Student: What stands out at this site on the DUF1795 domain-containing protein from Pseudomonas?

Tutor: An arginine midway along an exposed strand, its long, charged side chain next to a nonpolar valine. Every structure and outcome here comes from computation, not experiment.

Student: The target sequence is: MRSSSIYDRLAQRRQTPEPAPEQPPQAPEAAPPCPAPAAGLLREGANGVTLAGLLVALPEAYGVRGIEVTLERNGRPLALGLKKRPAPEQLGLDQAMDSLLASLEKRHADLRIVRRAPRQLAGHPAQQVDYLYRDGQQARHGRVVGALLPLAGGPRQWLSLSTVLDPNPAELAEWLIDFDAMLDELRLA

The starting design, a 63-residue minibinder, is: GKNYTLGFDNMTLAEVEFLYEVELEIYKRLKKKADADKYKDTLEEIEDILADLKAEIEKMKSQ

Backbone model:
């Protein structure tokens, strides 16, 4: 039986008496439980992401472009999506939203734009778009809010937050109120 | 003036009626909140949206 697998190297790595990687001399800021209620469930760090208290190490070649969160309300799942990309310096808000909508139209040939309106996101200009499409026989209602934000102290990012639900007027109304309230509470770190 | 654009292209009557129901439910729930004053501008916008949706529904029903 050959034993030169990656599992053997990981086992040897764990038993190496070099404790520097497990030493907390630069105790990552994730070591103390952050009590801030606005910190959320996910934290992107310099060398990884923290998910529900677990650190997922990322190699240098990888960056986080998006997060999908499944929430539960009254026993029913709800999806919340966040996507971010570096924004070219000349990119405007209208142009960025038009490009996002074009991408949605490619994915959903019957996409209908219901509403487009300005709003604020973390104190910056944003746009909101509400849309409808069908996924088979299921009607779907979506809301996306996009803004150009200076995230993480770096260059501007094109950020979009989105949610899609099956239409049930009461459930959709309840969620959209909460979704908007969550967006209104967003702040840049 | 309106601070939004509504579109009804390629929508059925049932879809526009659904949108009306959603906006009406949002309106009712926000109006019941103890801090409803902070939603004053939002409530006024929803009233305008409801009027636009109702006008479109009446138009579609008359055809």
């Amino acid at each position: 039986m050959r034993s030169s697998s990656i599992y053997d190297r990981l086992a040897q790595r764990r038993q190496t008496p070099e404790p520097a990687p497990e030493q907390p001399p630069q105790a990552p800021e994730a070591a103390p439980p952050c009590p801030a209620p606005a910190a959320g469930l996910l934290r992107e760090g310099a060398n990884g992401v923290t998910l529900a208290g677990l650190l997922v190490a990322l190699p240098e070649a990888y960056g986080v472009r998006g997060i999908e969160v499944t929430l539960e309300r009254n026993g029913r799942p709800l999806a919340l999506g966040l996507k971010k990309r570096p924004a070219p310096e000349q990119l405007g808000l209208d142009q960025a939203m038009d490009s996002l909508l074009a991408s949605l139209e490619k994915r959903h040939a019957d996409l209908r734009i219901v509403r487009r309106a300005p709003r604020q996101l973390a104190g910056h200009p944003a746009q909101q778009v509400d849309y409808l499409y069908r996924d088979g026989q299921q009607a779907r209602h979506g809301r996306v809010v996009g803004a150009l934000l200076p995230l993480a102290g770096g260059p501007r990012q094109w950020l979009s937050l989105s949610t899609v639900l099956d239409p049930n007027p009461a459930e959709l109304a309840e969620w959209l109120i909460d979704f908007d309230a969550m967006l209104d509470e967003l702040r840049l770190a | 003036g309106k601070n939004y654009t509504l579109g009804f292209d390629n929508m059925t009557l049932a879809e526009v009626e659904f949108l009306y129901e959603v906006e009406l439910e949002i309106y009712k729930r926000l109006k019941k909140k103890a801090d409803a004053d902070k939603y004053k501008d939002t409530l006024e916008e929803i009233e305008d949206i409801l009027a636009d949706l109702k006008a479109e529904i009446e138009k579609m029903k008359s055809q």

How do they meet?

Tutor: Residues numbered above 100 here are the target's, and the rest are the binder's. That arginine is Arg115. The binder's strand pairs with the backbone of Val114 and Arg116, while its first helix runs from Val114 across Pro169 to Ile177.

Student: What does Leu19→Met + Glu23→His do in that helix?

Tutor: It underperforms badly in silico. Met19 keeps leucine's contact with Val114 and adds Leu132 and His141, but His23 only grazes Arg115, where glutamate makes a salt bridge. Losing that charge pair may be the cost, though the swaps aren't separated.

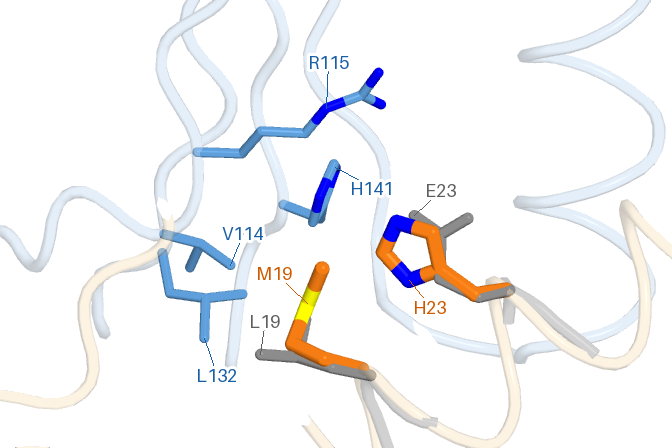
Leu19→Met + Glu23→His near Val114 and Arg115, with old side chains gray, new ones orange and target residues blue. Each close-up shows one of several predicted models, with close polar atoms joined by dashes; only those that persist from model to model count as bonds in the text.

Student: And Arg29→Asp + Ile49→Leu, one in each helix?

Tutor: The model finds this variant far less likely to bind, and cannot place it reliably. In the baseline, Arg29 pairs with Glu174 and lies against Ile177, while Ile49 touches Arg115. Aspartate might repel Glu174, but that is inference.

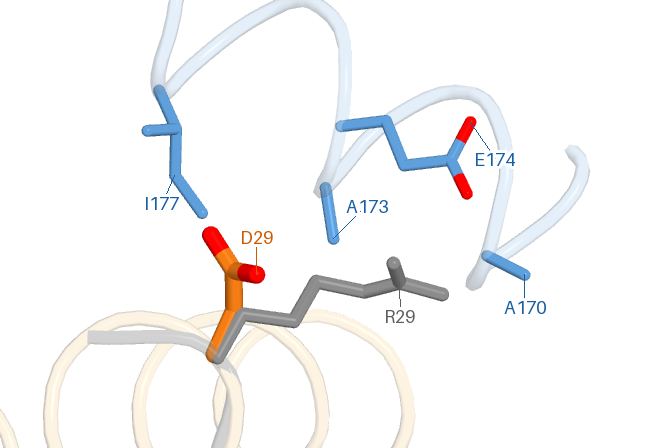
Arg29→Asp near Glu174 and Ile177, with the variant laid onto the baseline's pose.

Student: What about Glu21→Arg + Glu25→Leu in the first helix?

Tutor: It heavily underperforms in silico, again with no trustworthy pose. Glu21 originally rests on Pro169, and Glu25 skims Pro169, Ala170 and Ala173. Those contacts don't explain the drop, and the starting design remains the baseline.

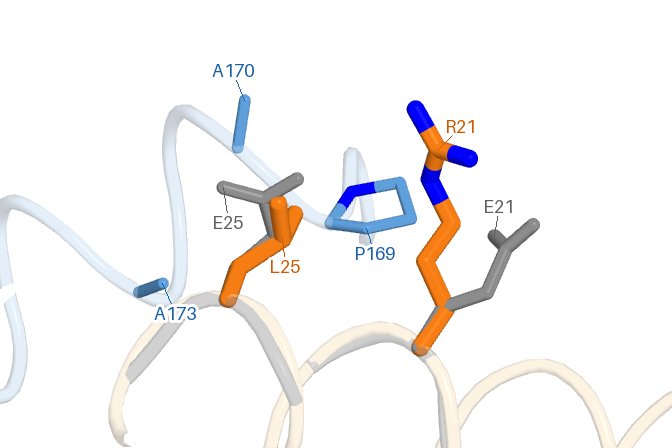
Glu21→Arg + Glu25→Leu near Pro169, Ala170 and Ala173, with the variant laid onto the baseline's pose.

Student: How does Gly7→Tyr + Glu25→Arg fare?

Tutor: This variant outperforms in silico and becomes the baseline. On the strand, Tyr7 keeps glycine's backbone hydrogen bond to Val114 and adds a ring against Ile113. Arg25 settles onto Pro169, Ala170 and Ala173, which glutamate only brushes. Both cover nonpolar surface, so either could be responsible.

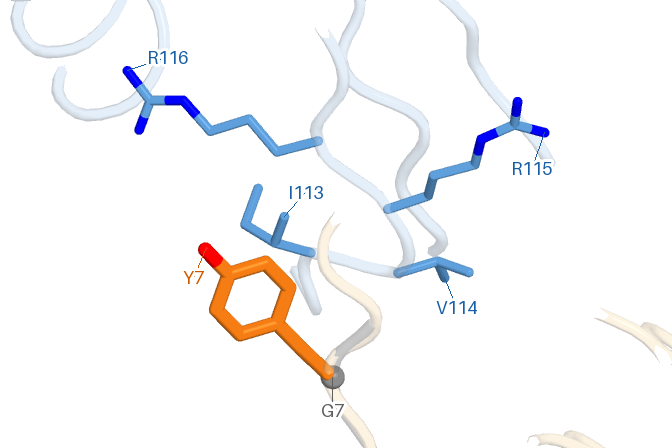
Gly7→Tyr beside Ile113 and Val114.

Student: With those in place, what of Glu15→Trp + Ile49→Asp?

Tutor: It is less likely to bind, by the model. In the first helix, Trp15 reaches Ala139 and Pro167 as well as Leu132, but forfeits glutamate's salt bridge with Arg112. Asp49 gains one with Arg115, yet Thr5 loses its backbone bond to Arg116. The new contacts apparently don't repay those losses.

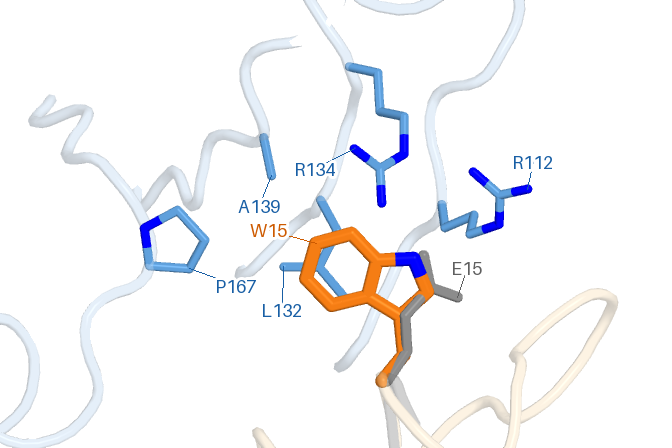
Glu15→Trp among Arg112, Leu132, Ala139 and Pro167.

Student: What happens with Tyr7→Asp + Val22→Ile?

Tutor: It underperforms in silico by a wide margin. Asp7 retains the backbone bond but gives up Ile113. In the first helix, Ile22 keeps Pro169 and Leu172 while losing valine's contact with Ala173. Glu23 also sits near the like-charged Asp130. Any of these could contribute.

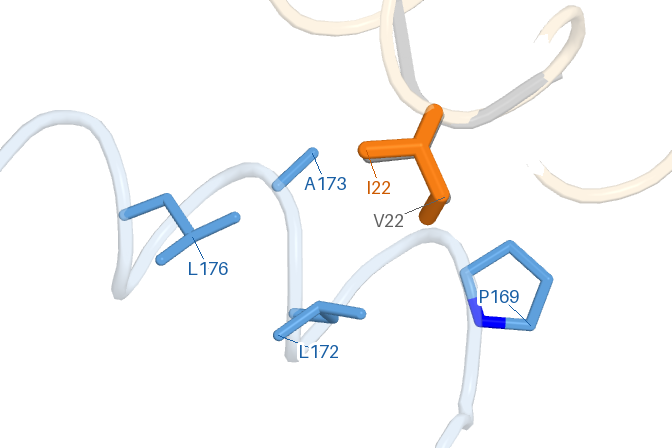
Val22→Ile near Pro169, Leu172 and Ala173.

Student: And Leu19→Glu alone?

Tutor: By the model, binding becomes less likely. Glu19 still touches Val114 and even gains a hydrogen bond to His141. That probably fails to offset putting a charge against a nonpolar side chain.

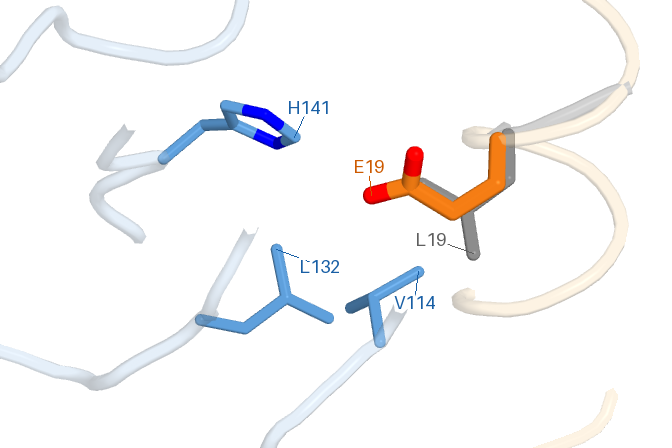
Leu19→Glu near Val114 and His141.

Student: How about Leu19→Asp + Glu23→Leu?

Tutor: This one is much less likely to bind, by the model, and its pose is uncertain. It puts a charge where leucine meets Val114 and removes the acid that pairs with Arg115, plausibly mismatching both spots.

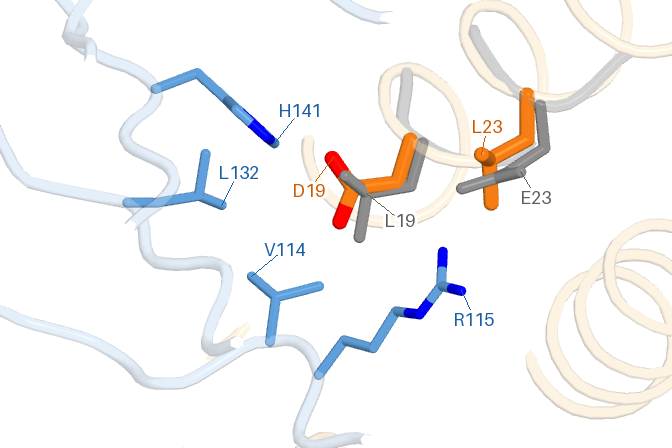
Leu19→Asp + Glu23→Leu near Val114 and Arg115, with the variant laid onto the baseline's pose.

Student: What does Leu19→Phe + Ile26→Thr give?

Tutor: A variant that sharply underperforms in silico. Phe19 touches His141 as well as Val114. Farther along the helix, Ile26 nestles against Ala173, Leu176 and Ile177, whereas the smaller, polar Thr26 hardly reaches Ile177. The binder shifts, and Glu21, Val22 and Arg25 all lose Pro169. Lost packing at 26 or added bulk at 19 could explain it.

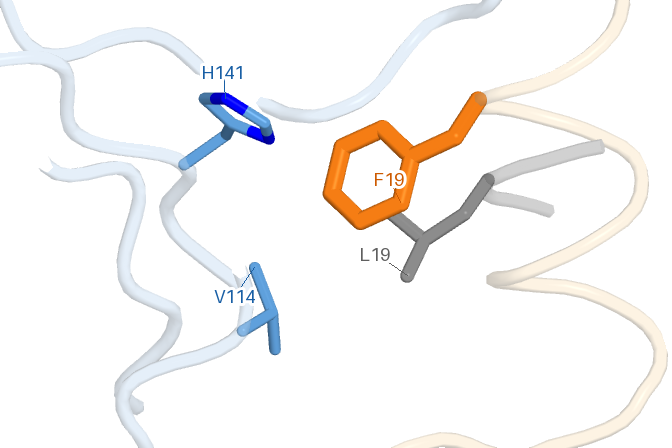
Leu19→Phe against Val114 and His141.

Student: And Tyr7→Phe + Leu19→Met?

Tutor: It performs about the same in silico, so the baseline stays. Phe7 keeps Ile113 and the backbone bond while extending its packing from Val114 to Arg116, and Met19 meets Val114 as leucine does. Tyrosine's hydroxyl seems dispensable. Methionine looks tolerated too, which points toward His23 as the problem in the first variant.

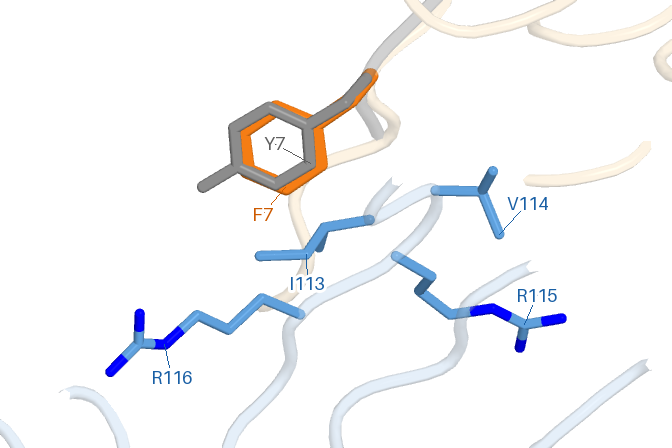
Tyr7→Phe along Ile113, Val114, Arg115 and Arg116.

Student: What about Phe18→Tyr in the first helix?

Tutor: The model rates it more likely to bind, and it is carried forward. Phenylalanine lies against Pro167, Pro169 and Leu172. In a shifted pose, tyrosine keeps the prolines, leaves Leu172, and both touches and hydrogen-bonds to His141. That polar contact may be the benefit, even with Glu23 now near Asp130.

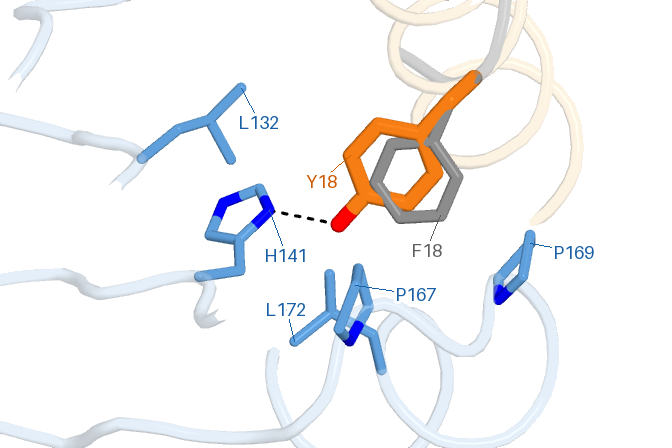
Phe18→Tyr near His141, Pro167 and Pro169, with the old binder laid onto the new pose.

Student: How does Tyr4→Glu + Glu44→Ile compare?

Tutor: It underperforms the new baseline in silico. In the loop before the strand, Glu4 turns a glancing contact with Arg115 into a salt bridge and touches Ala117, while Ile49 loses Arg115. Position 44, in the second helix, has no steady target contact either way. The contacts leave the decline largely unexplained.

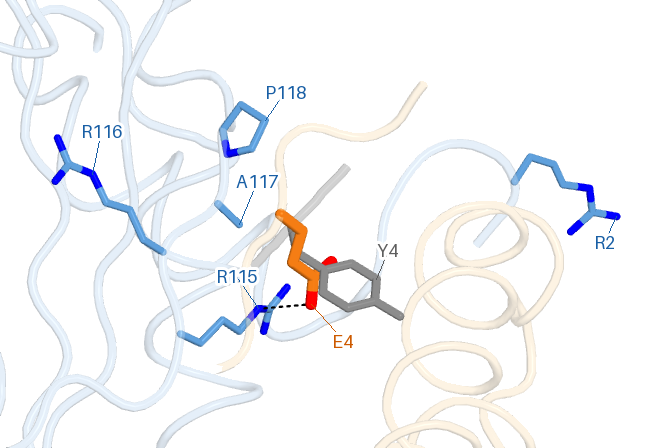
Tyr4→Glu near Arg115 and Ala117.

Student: And Tyr4→Phe + Arg29→Ile?

Tutor: The model sees about the same chance of binding, and neither swap is kept. Phe4 skims the target's strand as tyrosine does. Ile29 keeps Ile177 but loses the salt bridge to Glu174, suggesting that this bridge is optional.

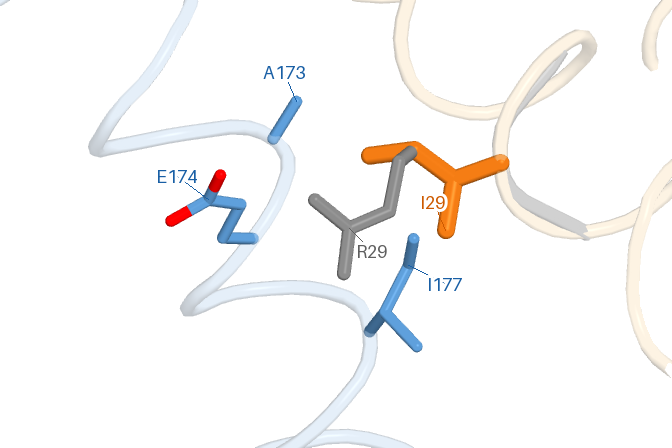
Arg29→Ile near Glu174 and Ile177.

Student: What comes of Tyr18→Asn + Glu21→Gln?

Tutor: The pair outperforms in silico, giving a new baseline. Asn18 gives up His141 and hydrogen-bonds to the backbone of Pro167, while it and Gln21 both stay on Pro169. The pose shifts, bringing Val22 and Arg25 onto Ala173 and taking Glu23 away from Asp130. Better seating of the helix may account for the gain, though neither swap is isolated.

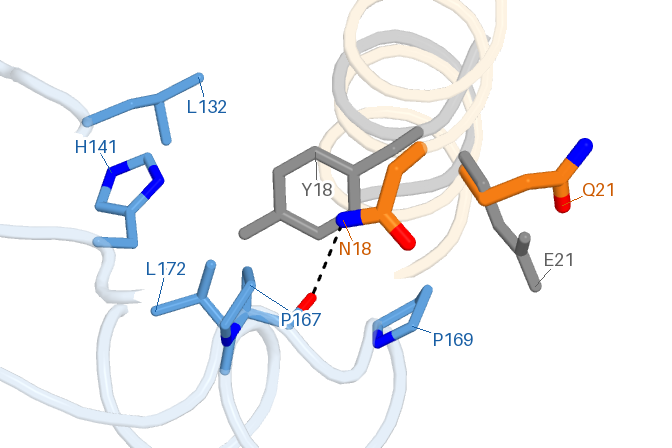
Tyr18→Asn + Glu21→Gln near His141, Pro167 and Pro169.

Student: And Leu19→Ile + Glu45→Lys?

Tutor: In silico it is roughly level, so the baseline holds. Ile19 covers Val114 as leucine does. In the second helix, Lys45 trades a faint contact with Arg115 for faint ones with Ala117 and Pro118.

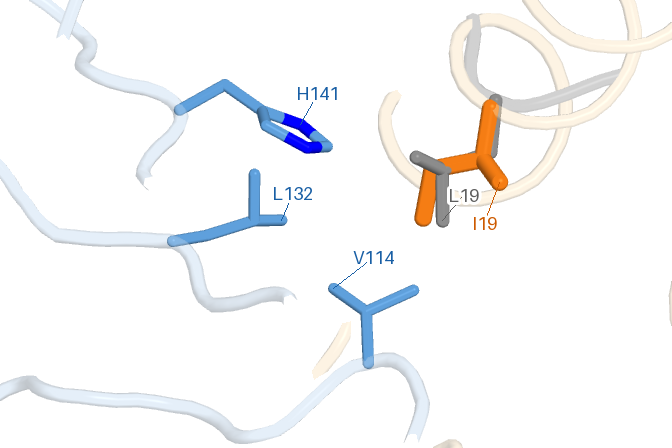
Leu19→Ile near Val114, Leu132 and His141.

Student: Which design comes out best overall?

Tutor: The one carrying Gly7→Tyr + Phe18→Asn + Glu21→Gln + Glu25→Arg. By the model, it is far more likely to bind than the start, and its predicted interface is confident. Its sequence is: GKNYTLYFDNMTLAEVENLYQVELRIYKRLKKKADADKYKDTLEEIEDILADLKAEIEKMKSQ

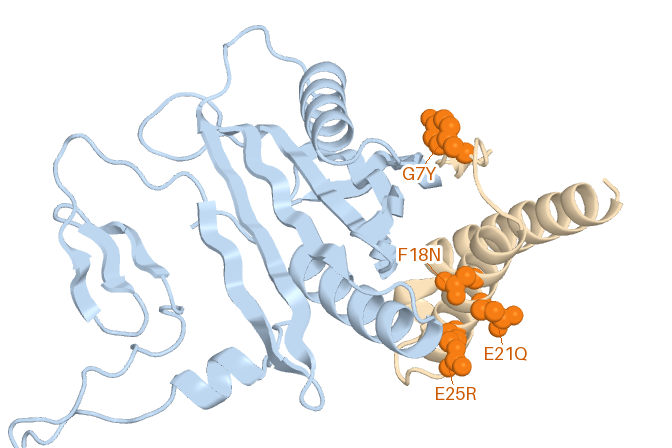
The final complex, with the target pale blue, the binder pale orange and side chains that differ from the start as orange spheres.

Student: So what does this target want from a binder?

Tutor: The predictions favor a strand paired with Val114 and Arg116, with an aromatic ring at binder position 7 over Ile113. In the helix, they favor glutamates at 15 and 23 for Arg112 and Arg115, and a medium-sized nonpolar residue at 19 for Val114. Position 18 appears to prefer a hydrogen-bonding side chain. Gln21, Val22 and Arg25 cover the Pro169 region, while Ile26 and Leu30 meet Ile177.

They disfavor charge at 19 and, less certainly because the swaps come paired, losing either of those glutamates, a small polar residue at 26, or aspartate at 7 or 29. Extra salt bridges to Arg115 bring no predicted gain in these variants.